# Fitting a nanobody to the RsmD methyltransferase

A binder at this site has to cover hydrophobic side chains that lie among charged ones. Burying nonpolar surface is generally favorable, but stripping water from a charge is costly unless a polar partner takes its place. The target is ribosomal RNA small subunit methyltransferase D (RsmD) from Gammaproteobacteria, and the site spans several strands, nearby loops and part of a helix.

The target sequence, which may cover only one domain: MLDLFAGSGGLGFEAASRQAEHVTMIELNDKAYKQIVSNIALVKADNIKAHHGDALSFLSQAGQPQDLVFIDPPFRKGLLPDVIERLESNGWLADNALIYIETEKELQLDAIPEHWDLLKEKTAGQVSYRLFERESQ

The starting nanobody (VHH): QVKLEESGGGLVQAGGSLRLSCAASGSTFSIAAVGWFRQAPGKEREFVADINWRRGSTYYADSVKGRFTIYRDNYKNTVYLQMNSLKPEDTAVYYCNALSRILLREYWGQGTQVTVSS

Folding the sequences together gives this model.
Amino acid sequence: MLDLFAGSGGLGFEAASRQAEHVTMIELNDKAYKQIVSNIALVKADNIKAHHGDALSFLSQAGQPQDLVFIDPPFRKGLLPDVIERLESNGWLADNALIYIETEKELQLDAIPEHWDLLKEKTAGQVSYRLFERESQ
Amino acid sequence: QVKLEESGGGLVQAGGSLRLSCAASGSTFSIAAVGWFRQAPGKEREFVADINWRRGSTYYADSVKGRFTIYRDNYKNTVYLQMNSLKPEDTAVYYCNALSRILLREYWGQGTQVTVSS
């Protein structure tokens, strides 16, 4: 499991408590990152890794296939096309991976690969919430 | 799992005010949004207002804009709906709704009755 814009890490901590084998959290903000590290130590979570840094730089490395990826970026920064490209090109996605994306409601998601099936889509307020399943190629 | 418990409903005169509360418990770290819906007798359930959990942004149905305010208490995992200038048309059962992240599951409270008399 990979959380690219972890914030407080709440999603990753819940997944770890539900028996996720490995959870990786990426957070650029120093204060939020330090809180994630403190919480990992507090709950003695040995299945969670936190990375302090930029999500795009992290994804530029050769990846390990992930079954579940969370993408909740800062809105209106134009990050999604590059995130999606690096997830696919650098080997970050397993066959049948689930990809969860939060965006501003007005955003056109033109960069979605055709082999990502939209399983669910919800809108609440000004936010769109999407869950995709990546088909095997 | 998320559990939702509404409170604060009751009988009020037209022009009056009420504040509804929705207390969330369980795995609240997975909440994406919380909102209020209402259902009057013989009508379909309709959207009233919601709030994004992380961002705090709010959204209202046109019928309640300027009269209702949704907000949350970060320390209590509680969402409030302040209802001012109530009208008989606001009479309904009000339901709290939560949307989970990832699987996008909806969780519903049992509802609280609001009755506005003329």

All structures and binding effects described here are computed predictions, with no laboratory measurement behind them. Numbering runs sequentially along each chain and follows no antibody scheme.

All three of the nanobody's binding loops, or CDRs, meet the target at the start. In CDR1, Ala32 rests on target Tyr129. In CDR2, Arg54 and Arg55 form salt bridges with target Asp72. CDR3 sets Leu99, Ile102 and Leu104 against the strands, while its Arg101 pairs with target Glu102 and its Glu106 with target Lys122. Each variant is built from, and compared with, the best design so far.

## Variant 1: F29Y, A32D, L104T

Together, F29Y, A32D and L104T rank far lower than the starting design. Originally, binder Phe29 grazes target Leu11 and Glu14, binder Ala32 meets target Tyr129, and binder Leu104 nestles among target Tyr100, Lys120, Lys122, Tyr129 and Arg130. The variant cannot be placed reliably, so its contacts are unknown. A charge beside an aromatic ring or a smaller, polar residue at 104 could each be costly.

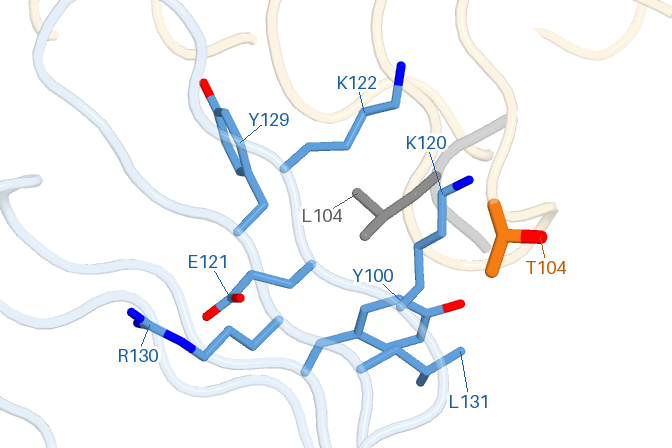
L104T among target Tyr100, Lys120, Lys122 and Tyr129, with the old side chain gray, the new one orange and target residues blue. These views use one predicted model apiece and draw its polar contacts as dashes; the description keeps to bonds found in a majority of the models.

## Variant 2: L99I, L103V, E106D

The CDR3 mutations L99I, L103V and E106D leave the ranking about unchanged and are not kept. Binder Ile99 retains target Lys122 but loses Tyr129. Binder Val103 only brushes target Lys120 and Leu131, giving up a backbone hydrogen bond to the former, while the shorter Asp106 still reaches target Lys122. A new hydrogen bond from binder Ser27 to target Arg18 may offset the losses.

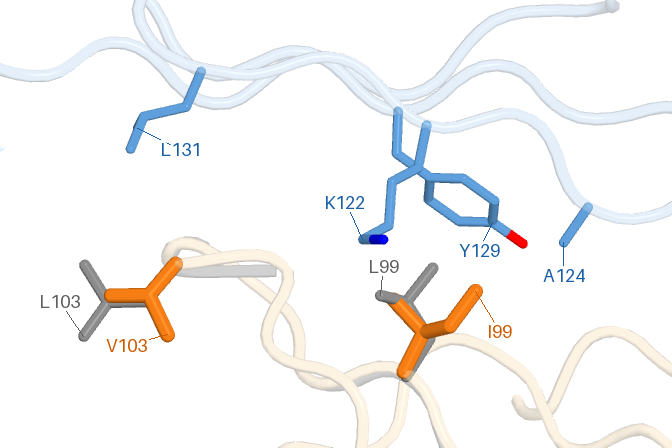
L99I and L103V with target Lys122, Ala124, Tyr129 and Leu131.

## Variant 3: R54G, L104Y

R54G with L104Y is predicted to destabilize the complex severely, and no dependable binding geometry emerges. Glycine removes the CDR2 side chain that pairs with target Asp72. Tyrosine puts a large ring where leucine fits between target aromatic rings and lysine chains. Lost charge pairing, crowding or both could be responsible.

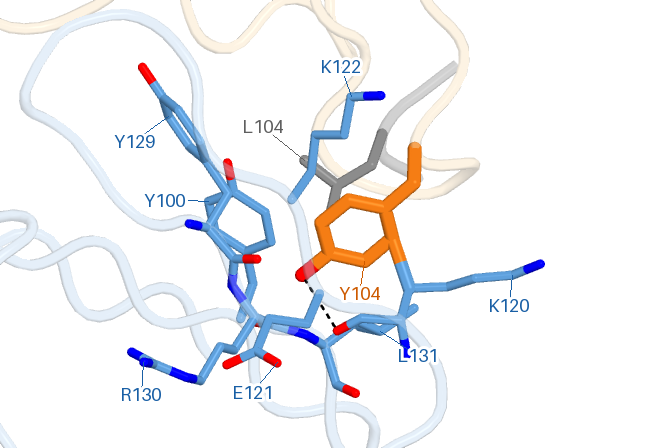
L104Y beside target Tyr100, Lys120, Lys122 and Tyr129.

## Variant 4: L104I

L104I alone ranks level with the starting design, which stays in place. Isoleucine keeps all of leucine's packing partners and adds target Leu131. The backbone hydrogen bond to target Lys120 now comes from binder position 104 instead of 103. This spot appears to accept either branching pattern in an aliphatic side chain of this size.

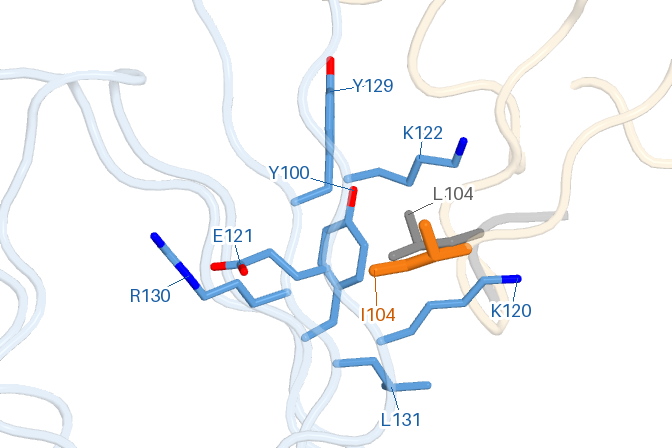
L104I surrounded by target Tyr100, Lys120, Lys122, Tyr129 and Leu131.

## Variant 5: S27L, L99H, I102T

Combining S27L, L99H and I102T is expected to hurt badly. Beforehand, binder Ser27 hardly reaches target Arg18, binder Leu99 lies against target Lys122 and Tyr129, and binder Ile102 covers target Phe70. Afterward, the nanobody's placement is uncertain. Making two hydrophobic CDR3 contacts more polar is a plausible cause, though no mutation is isolated.

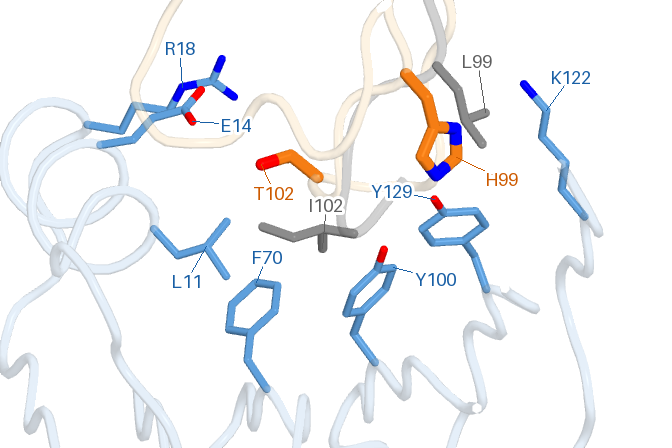
I102T and L99H with target Leu11, Phe70, Tyr100, Lys122 and Tyr129.

## Variant 6: L99R

By the score, L99R is far inferior. The binder's leucine contacts target Lys122 and Tyr129, whereas the arginine variant finds no convincing fit. Lysine offers a hydrocarbon stem to pack against, but it ends in a positive charge, so an arginine next to it probably suffers repulsion as well as the cost of partial burial.

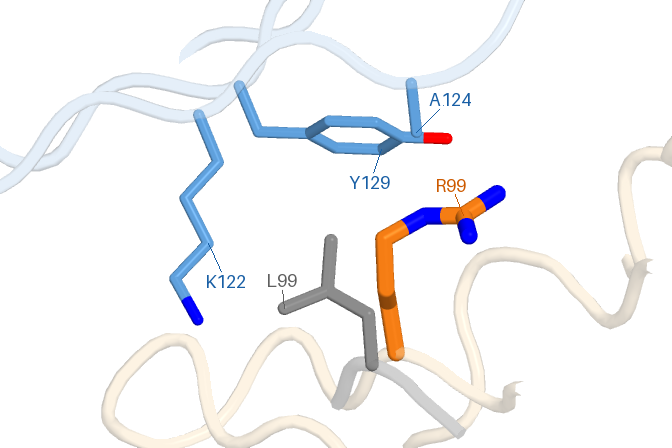
L99R next to target Lys122, Ala124 and Tyr129.

## Variant 7: A32P

A32P ranks lower. Proline still touches target Tyr129, but contacts change in CDR3: binder Ile102 loses target Phe70, while binder Leu104 gains target Leu131. Proline restricts the backbone and lacks an amide hydrogen, so it may alter CDR1 enough to disturb the neighboring loop.

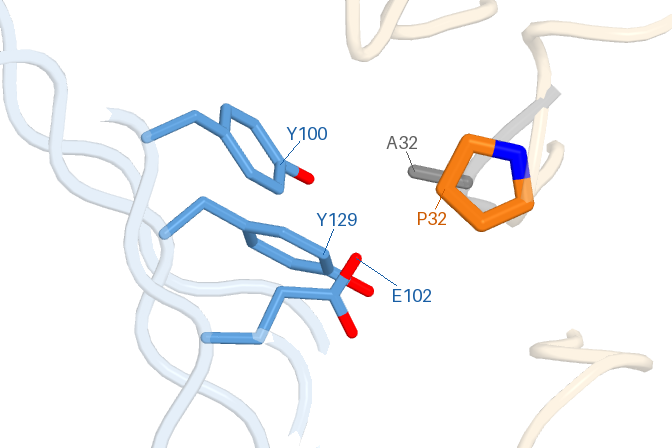
A32P near target Tyr100, Glu102 and Tyr129.

## Variant 8: L103F

L103F is predicted to stabilize the complex and becomes the best design so far. At this CDR3 position, leucine contributes a backbone hydrogen bond to target Lys120. Phenylalanine instead packs against target Leu98 and Leu131, suggesting that the larger ring reaches a hydrophobic patch that leucine leaves unused. Binder Ser27 also gains a hydrogen bond to target Arg18.

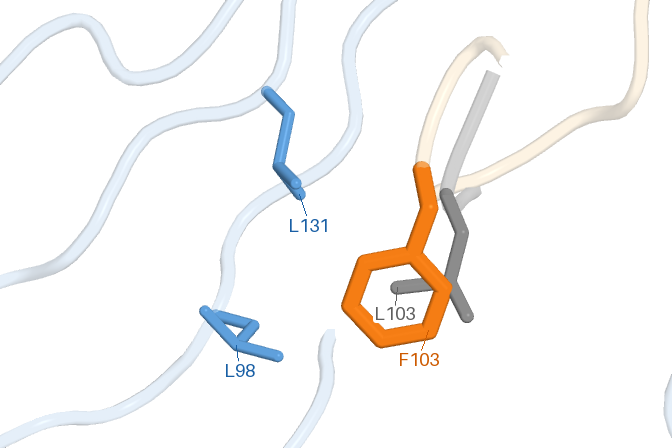
L103F with target Leu98 and Leu131.

## Variant 9: A32F, D50S

Adding A32F and D50S to the Phe103 design ranks far lower and leaves the bound arrangement unresolved. Phenylalanine needs much more room than the methyl group that rests on target Tyr129. In CDR2, serine may be too short to preserve the hydrogen bond from binder Asp50 to the backbone of target Gly125. The two effects cannot be separated here.

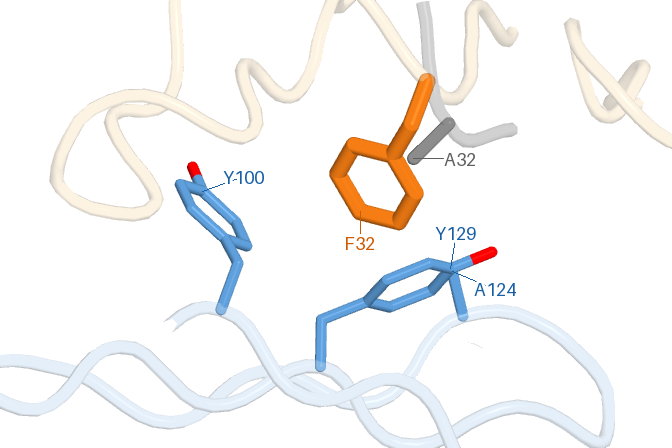
A32F beside target Tyr100, Ala124 and Tyr129.

## Variant 10: F29Q, L99Y, F103W

F29Q, L99Y and F103W together are expected neither to help nor to hurt, and are not carried forward. Binder Gln29 keeps contact with target Glu14 and adds Gly10, while binder Tyr99 holds target Lys122 but loses Tyr129. Binder Trp103 covers the same target leucines as phenylalanine and takes over the backbone hydrogen bond to target Lys120 from binder Leu104. That tyrosine is tolerated at 99 suggests arginine's problem there is charge more than bulk.

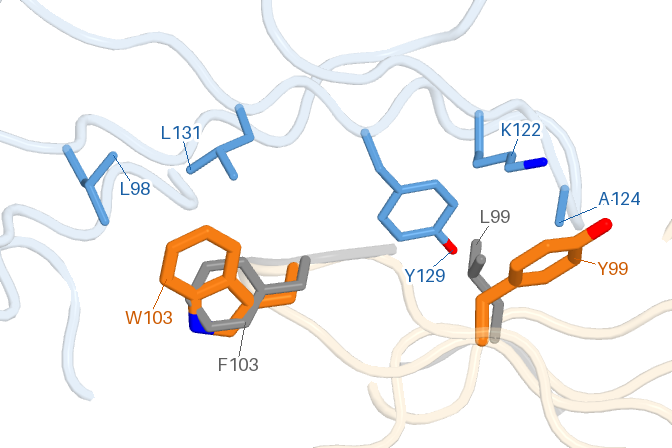
F103W and L99Y with target Leu98, Lys122, Tyr129 and Leu131.

## Variant 11: Y59F, L104G

The pair Y59F and L104G is greatly inferior by the score, with no trustworthy model of the complex. Binder Tyr59, which lies on target Gly125 and Gln126, loses only a hydroxyl. Binder Leu104 loses its entire side chain from the surface around target Lys120, Lys122 and Tyr129. That gap is the likelier cause, although Y59F is not tested alone.

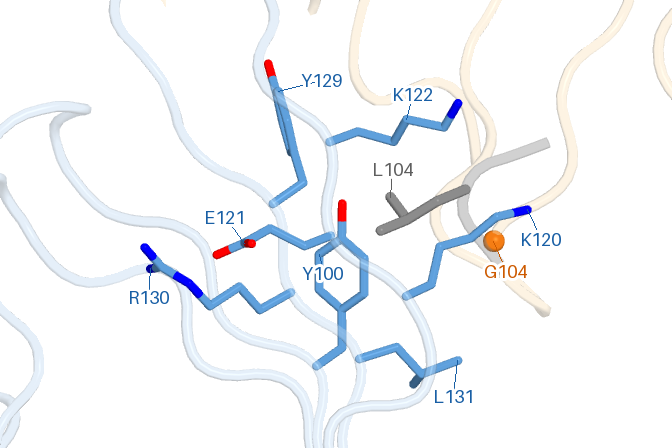
L104G among target Tyr100, Lys120, Lys122 and Tyr129.

## Variant 12: T28D, E106D

T28D with E106D ranks higher, and both are kept. In CDR1, Thr28 has no persistent contact, whereas Asp28 forms a backbone hydrogen bond with target Arg18, and its negative charge may also suit that arginine. Binder Asp106 preserves the salt bridge to target Lys122.

Elsewhere, binder Phe29 gains target Ala15, while binder Ser27, Arg55 and Arg101 lose contacts with target Arg18, Pro73 and Tyr100, respectively. E106D also appears in the neutral variant 2, which hints at a role for T28D without establishing it.

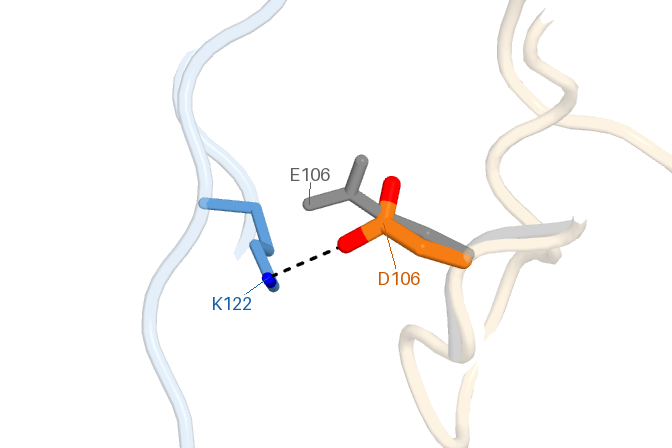
E106D beside target Lys122.

## Variant 13: N52D, L99A, L104I

N52D, L99A and L104I are together expected to help, and all three join the best design so far. Binder Asp52 retains asparagine's hydrogen bond to target Tyr129 and adds packing on target Val127. Binder Ala99 keeps target Lys122 but releases Tyr129. Binder Ile104 packs as leucine does, though without the backbone hydrogen bond to target Lys120.

Target Tyr129 now gains a backbone hydrogen bond with binder Ala32 and packing from binder Ala33. Binder Asp50 also reaches target Ala124, while binder Tyr59 leaves target Gln126. A smaller residue at 99 may let CDR1 settle closer, but the gain belongs to the whole set.

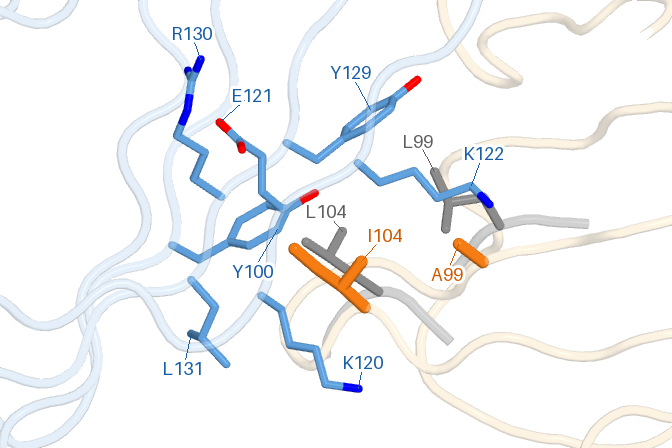
L104I and L99A with target Tyr100, Lys120, Lys122 and Tyr129.

## Variant 14: S30W, D50M

S30W and D50M are predicted to destabilize the complex strongly, and the new contacts cannot be assigned. Binder Ser30 makes a backbone hydrogen bond with target Glu14, so tryptophan may crowd the helix there. Methionine could in principle pack against target Ala124 as binder Asp50 does, but it is a poor substitute for the carboxylate that accepts a hydrogen bond from target Gly125.

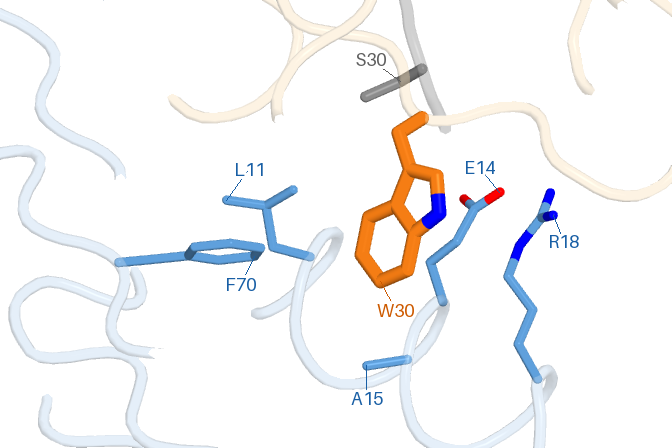
S30W near target Leu11, Glu14, Ala15 and Arg18.

## Variant 15: A32W

On its own, A32W ranks far lower. Binder Ala32 both packs against target Tyr129 and forms a backbone hydrogen bond with it, while the tryptophan variant has no reliable placement. With the backbone so near the target, there is probably no room for an indole ring. The phenylalanine in variant 9 fits the same reading.

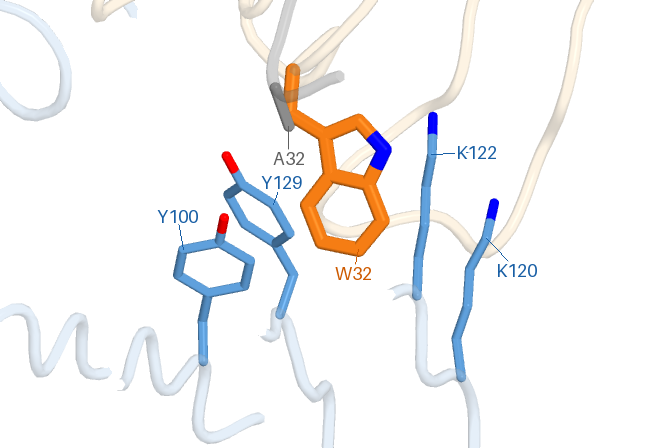
A32W beside target Tyr100, Lys120, Lys122 and Tyr129.

## Variant 16: A33S

A33S is expected to hurt greatly. The binder's alanine sits against target Lys122 and Tyr129, and with serine the complex is no longer modelled with confidence. Burying a hydroxyl without a hydrogen-bond partner may be the cost, but the contacts alone do not explain so large an effect.

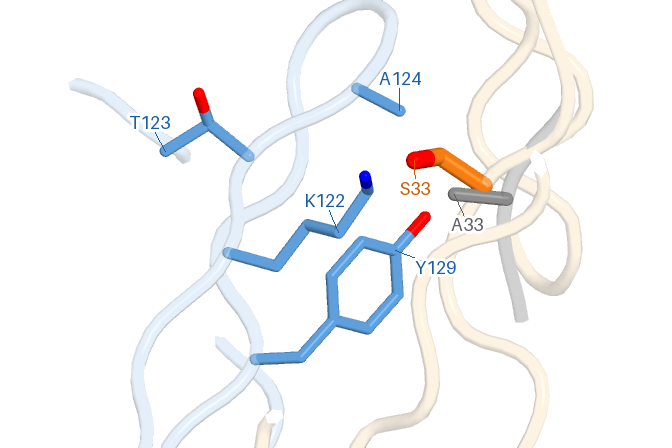
A33S, laid onto the earlier design's pose, with target Lys122, Thr123, Ala124 and Tyr129.

## Variant 17: D50N, I102F

D50N plus I102F is far inferior by the score, and the nanobody shifts on the target. Binder Phe102 retains isoleucine's packing on target Leu11, Phe70 and Tyr100 and adds a backbone hydrogen bond to that tyrosine. Binder Asn50, however, loses target Ala124 and merely skims Gly125, without the hydrogen bond.

Binder Asp28 and Ser30 also lose their backbone hydrogen bonds to the target helix. New contacts from binder Phe29 and Ser100 apparently fail to compensate. Either the lost charge or the larger ring could drive the shift.

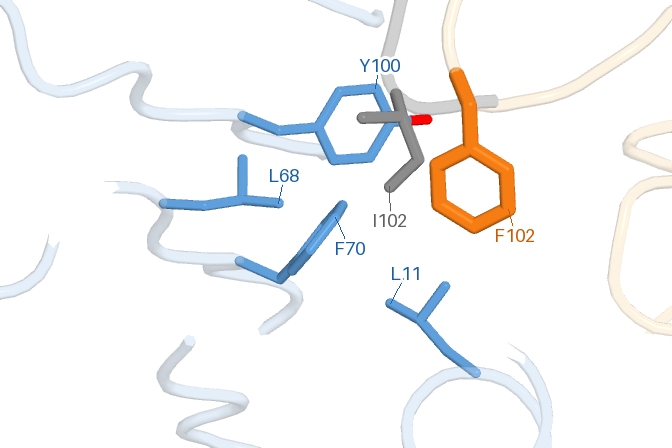
I102F among target Leu11, Leu68, Phe70 and Tyr100.

## Variant 18: S30D, I102V, D106G

S30D, I102V and D106G rank far lower as a group and yield no credible bound structure. Aspartate at 30 brings a negative charge near target Glu14. Valine trims the side chain that covers target Leu11, Phe70 and Tyr100, and glycine removes the salt bridge to target Lys122. Any of these could contribute.

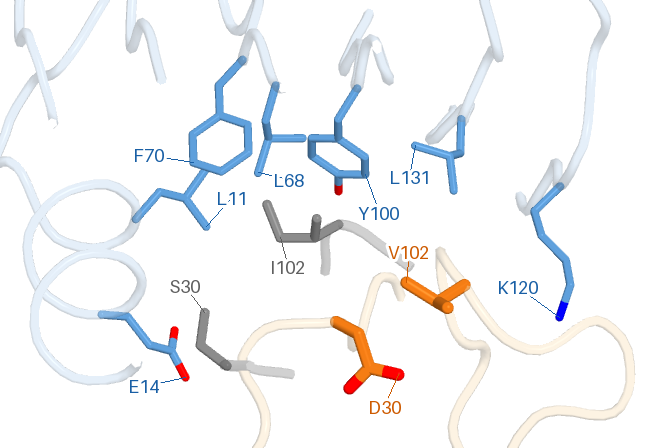
I102V and S30D, laid onto the earlier design's pose, with target Leu11, Glu14, Phe70 and Tyr100.

## The resulting design

The best design overall is variant 13, which carries T28D, N52D, L99A, L103F, L104I and E106D. It ranks far higher than the starting nanobody, and its interface is predicted with confidence.

Its sequence: QVKLEESGGGLVQAGGSLRLSCAASGSDFSIAAVGWFRQAPGKEREFVADIDWRRGSTYYADSVKGRFTIYRDNYKNTVYLQMNSLKPEDTAVYYCNAASRIFIRDYWGQGTQVTVSS

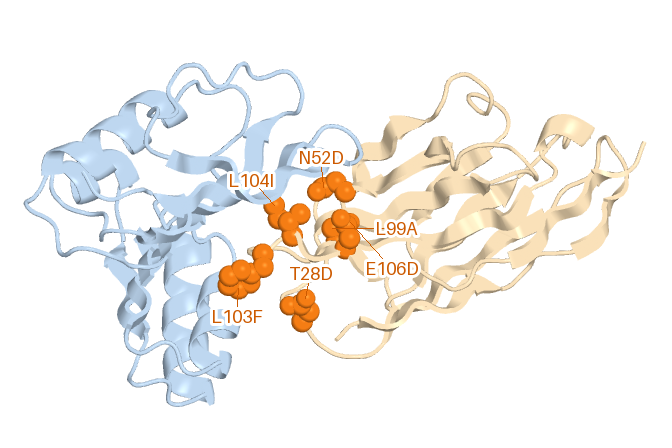
The whole final complex, with the target pale blue, the binder pale orange and side chains that differ from the start as orange spheres.

## What this target wants from a binder

The predictions favor a hydrophobic CDR3 against the target's strands. Binder position 104 suits leucine or isoleucine, and Ile102 covers target Leu11, Phe70 and Tyr100. Every other residue tried at these two positions belongs to a much lower-ranking variant, always alongside other mutations. An aromatic ring at 103 is the only gain traced to a single mutation, although its packing on target Leu98 and Leu131 is not among the final design's main contacts.

Near target Tyr129 and Lys122, the predictions favor alanine at binder positions 32 and 33. Tryptophan or proline at 32 and serine at 33 are each expected to hurt. Position 99 accepts neutral residues from alanine to tyrosine, but arginine should be avoided, and histidine appears only in an unfavorable combination.

Around this core, the models favor complementary polar groups. Binder Arg54, Arg55 and Arg101 face target Asp72 and Glu102, and an acid at binder position 106 pairs with target Lys122. Binder Asp50 and Asp52 hydrogen-bond to target Gly125 and Tyr129, respectively, while binder Asp28 and Ser30 hold the helix through backbone hydrogen bonds. Every combination that replaces binder Ser30, Asp50 or Arg54, or removes the acid at 106, ranks far lower, so the predictions favor keeping these groups.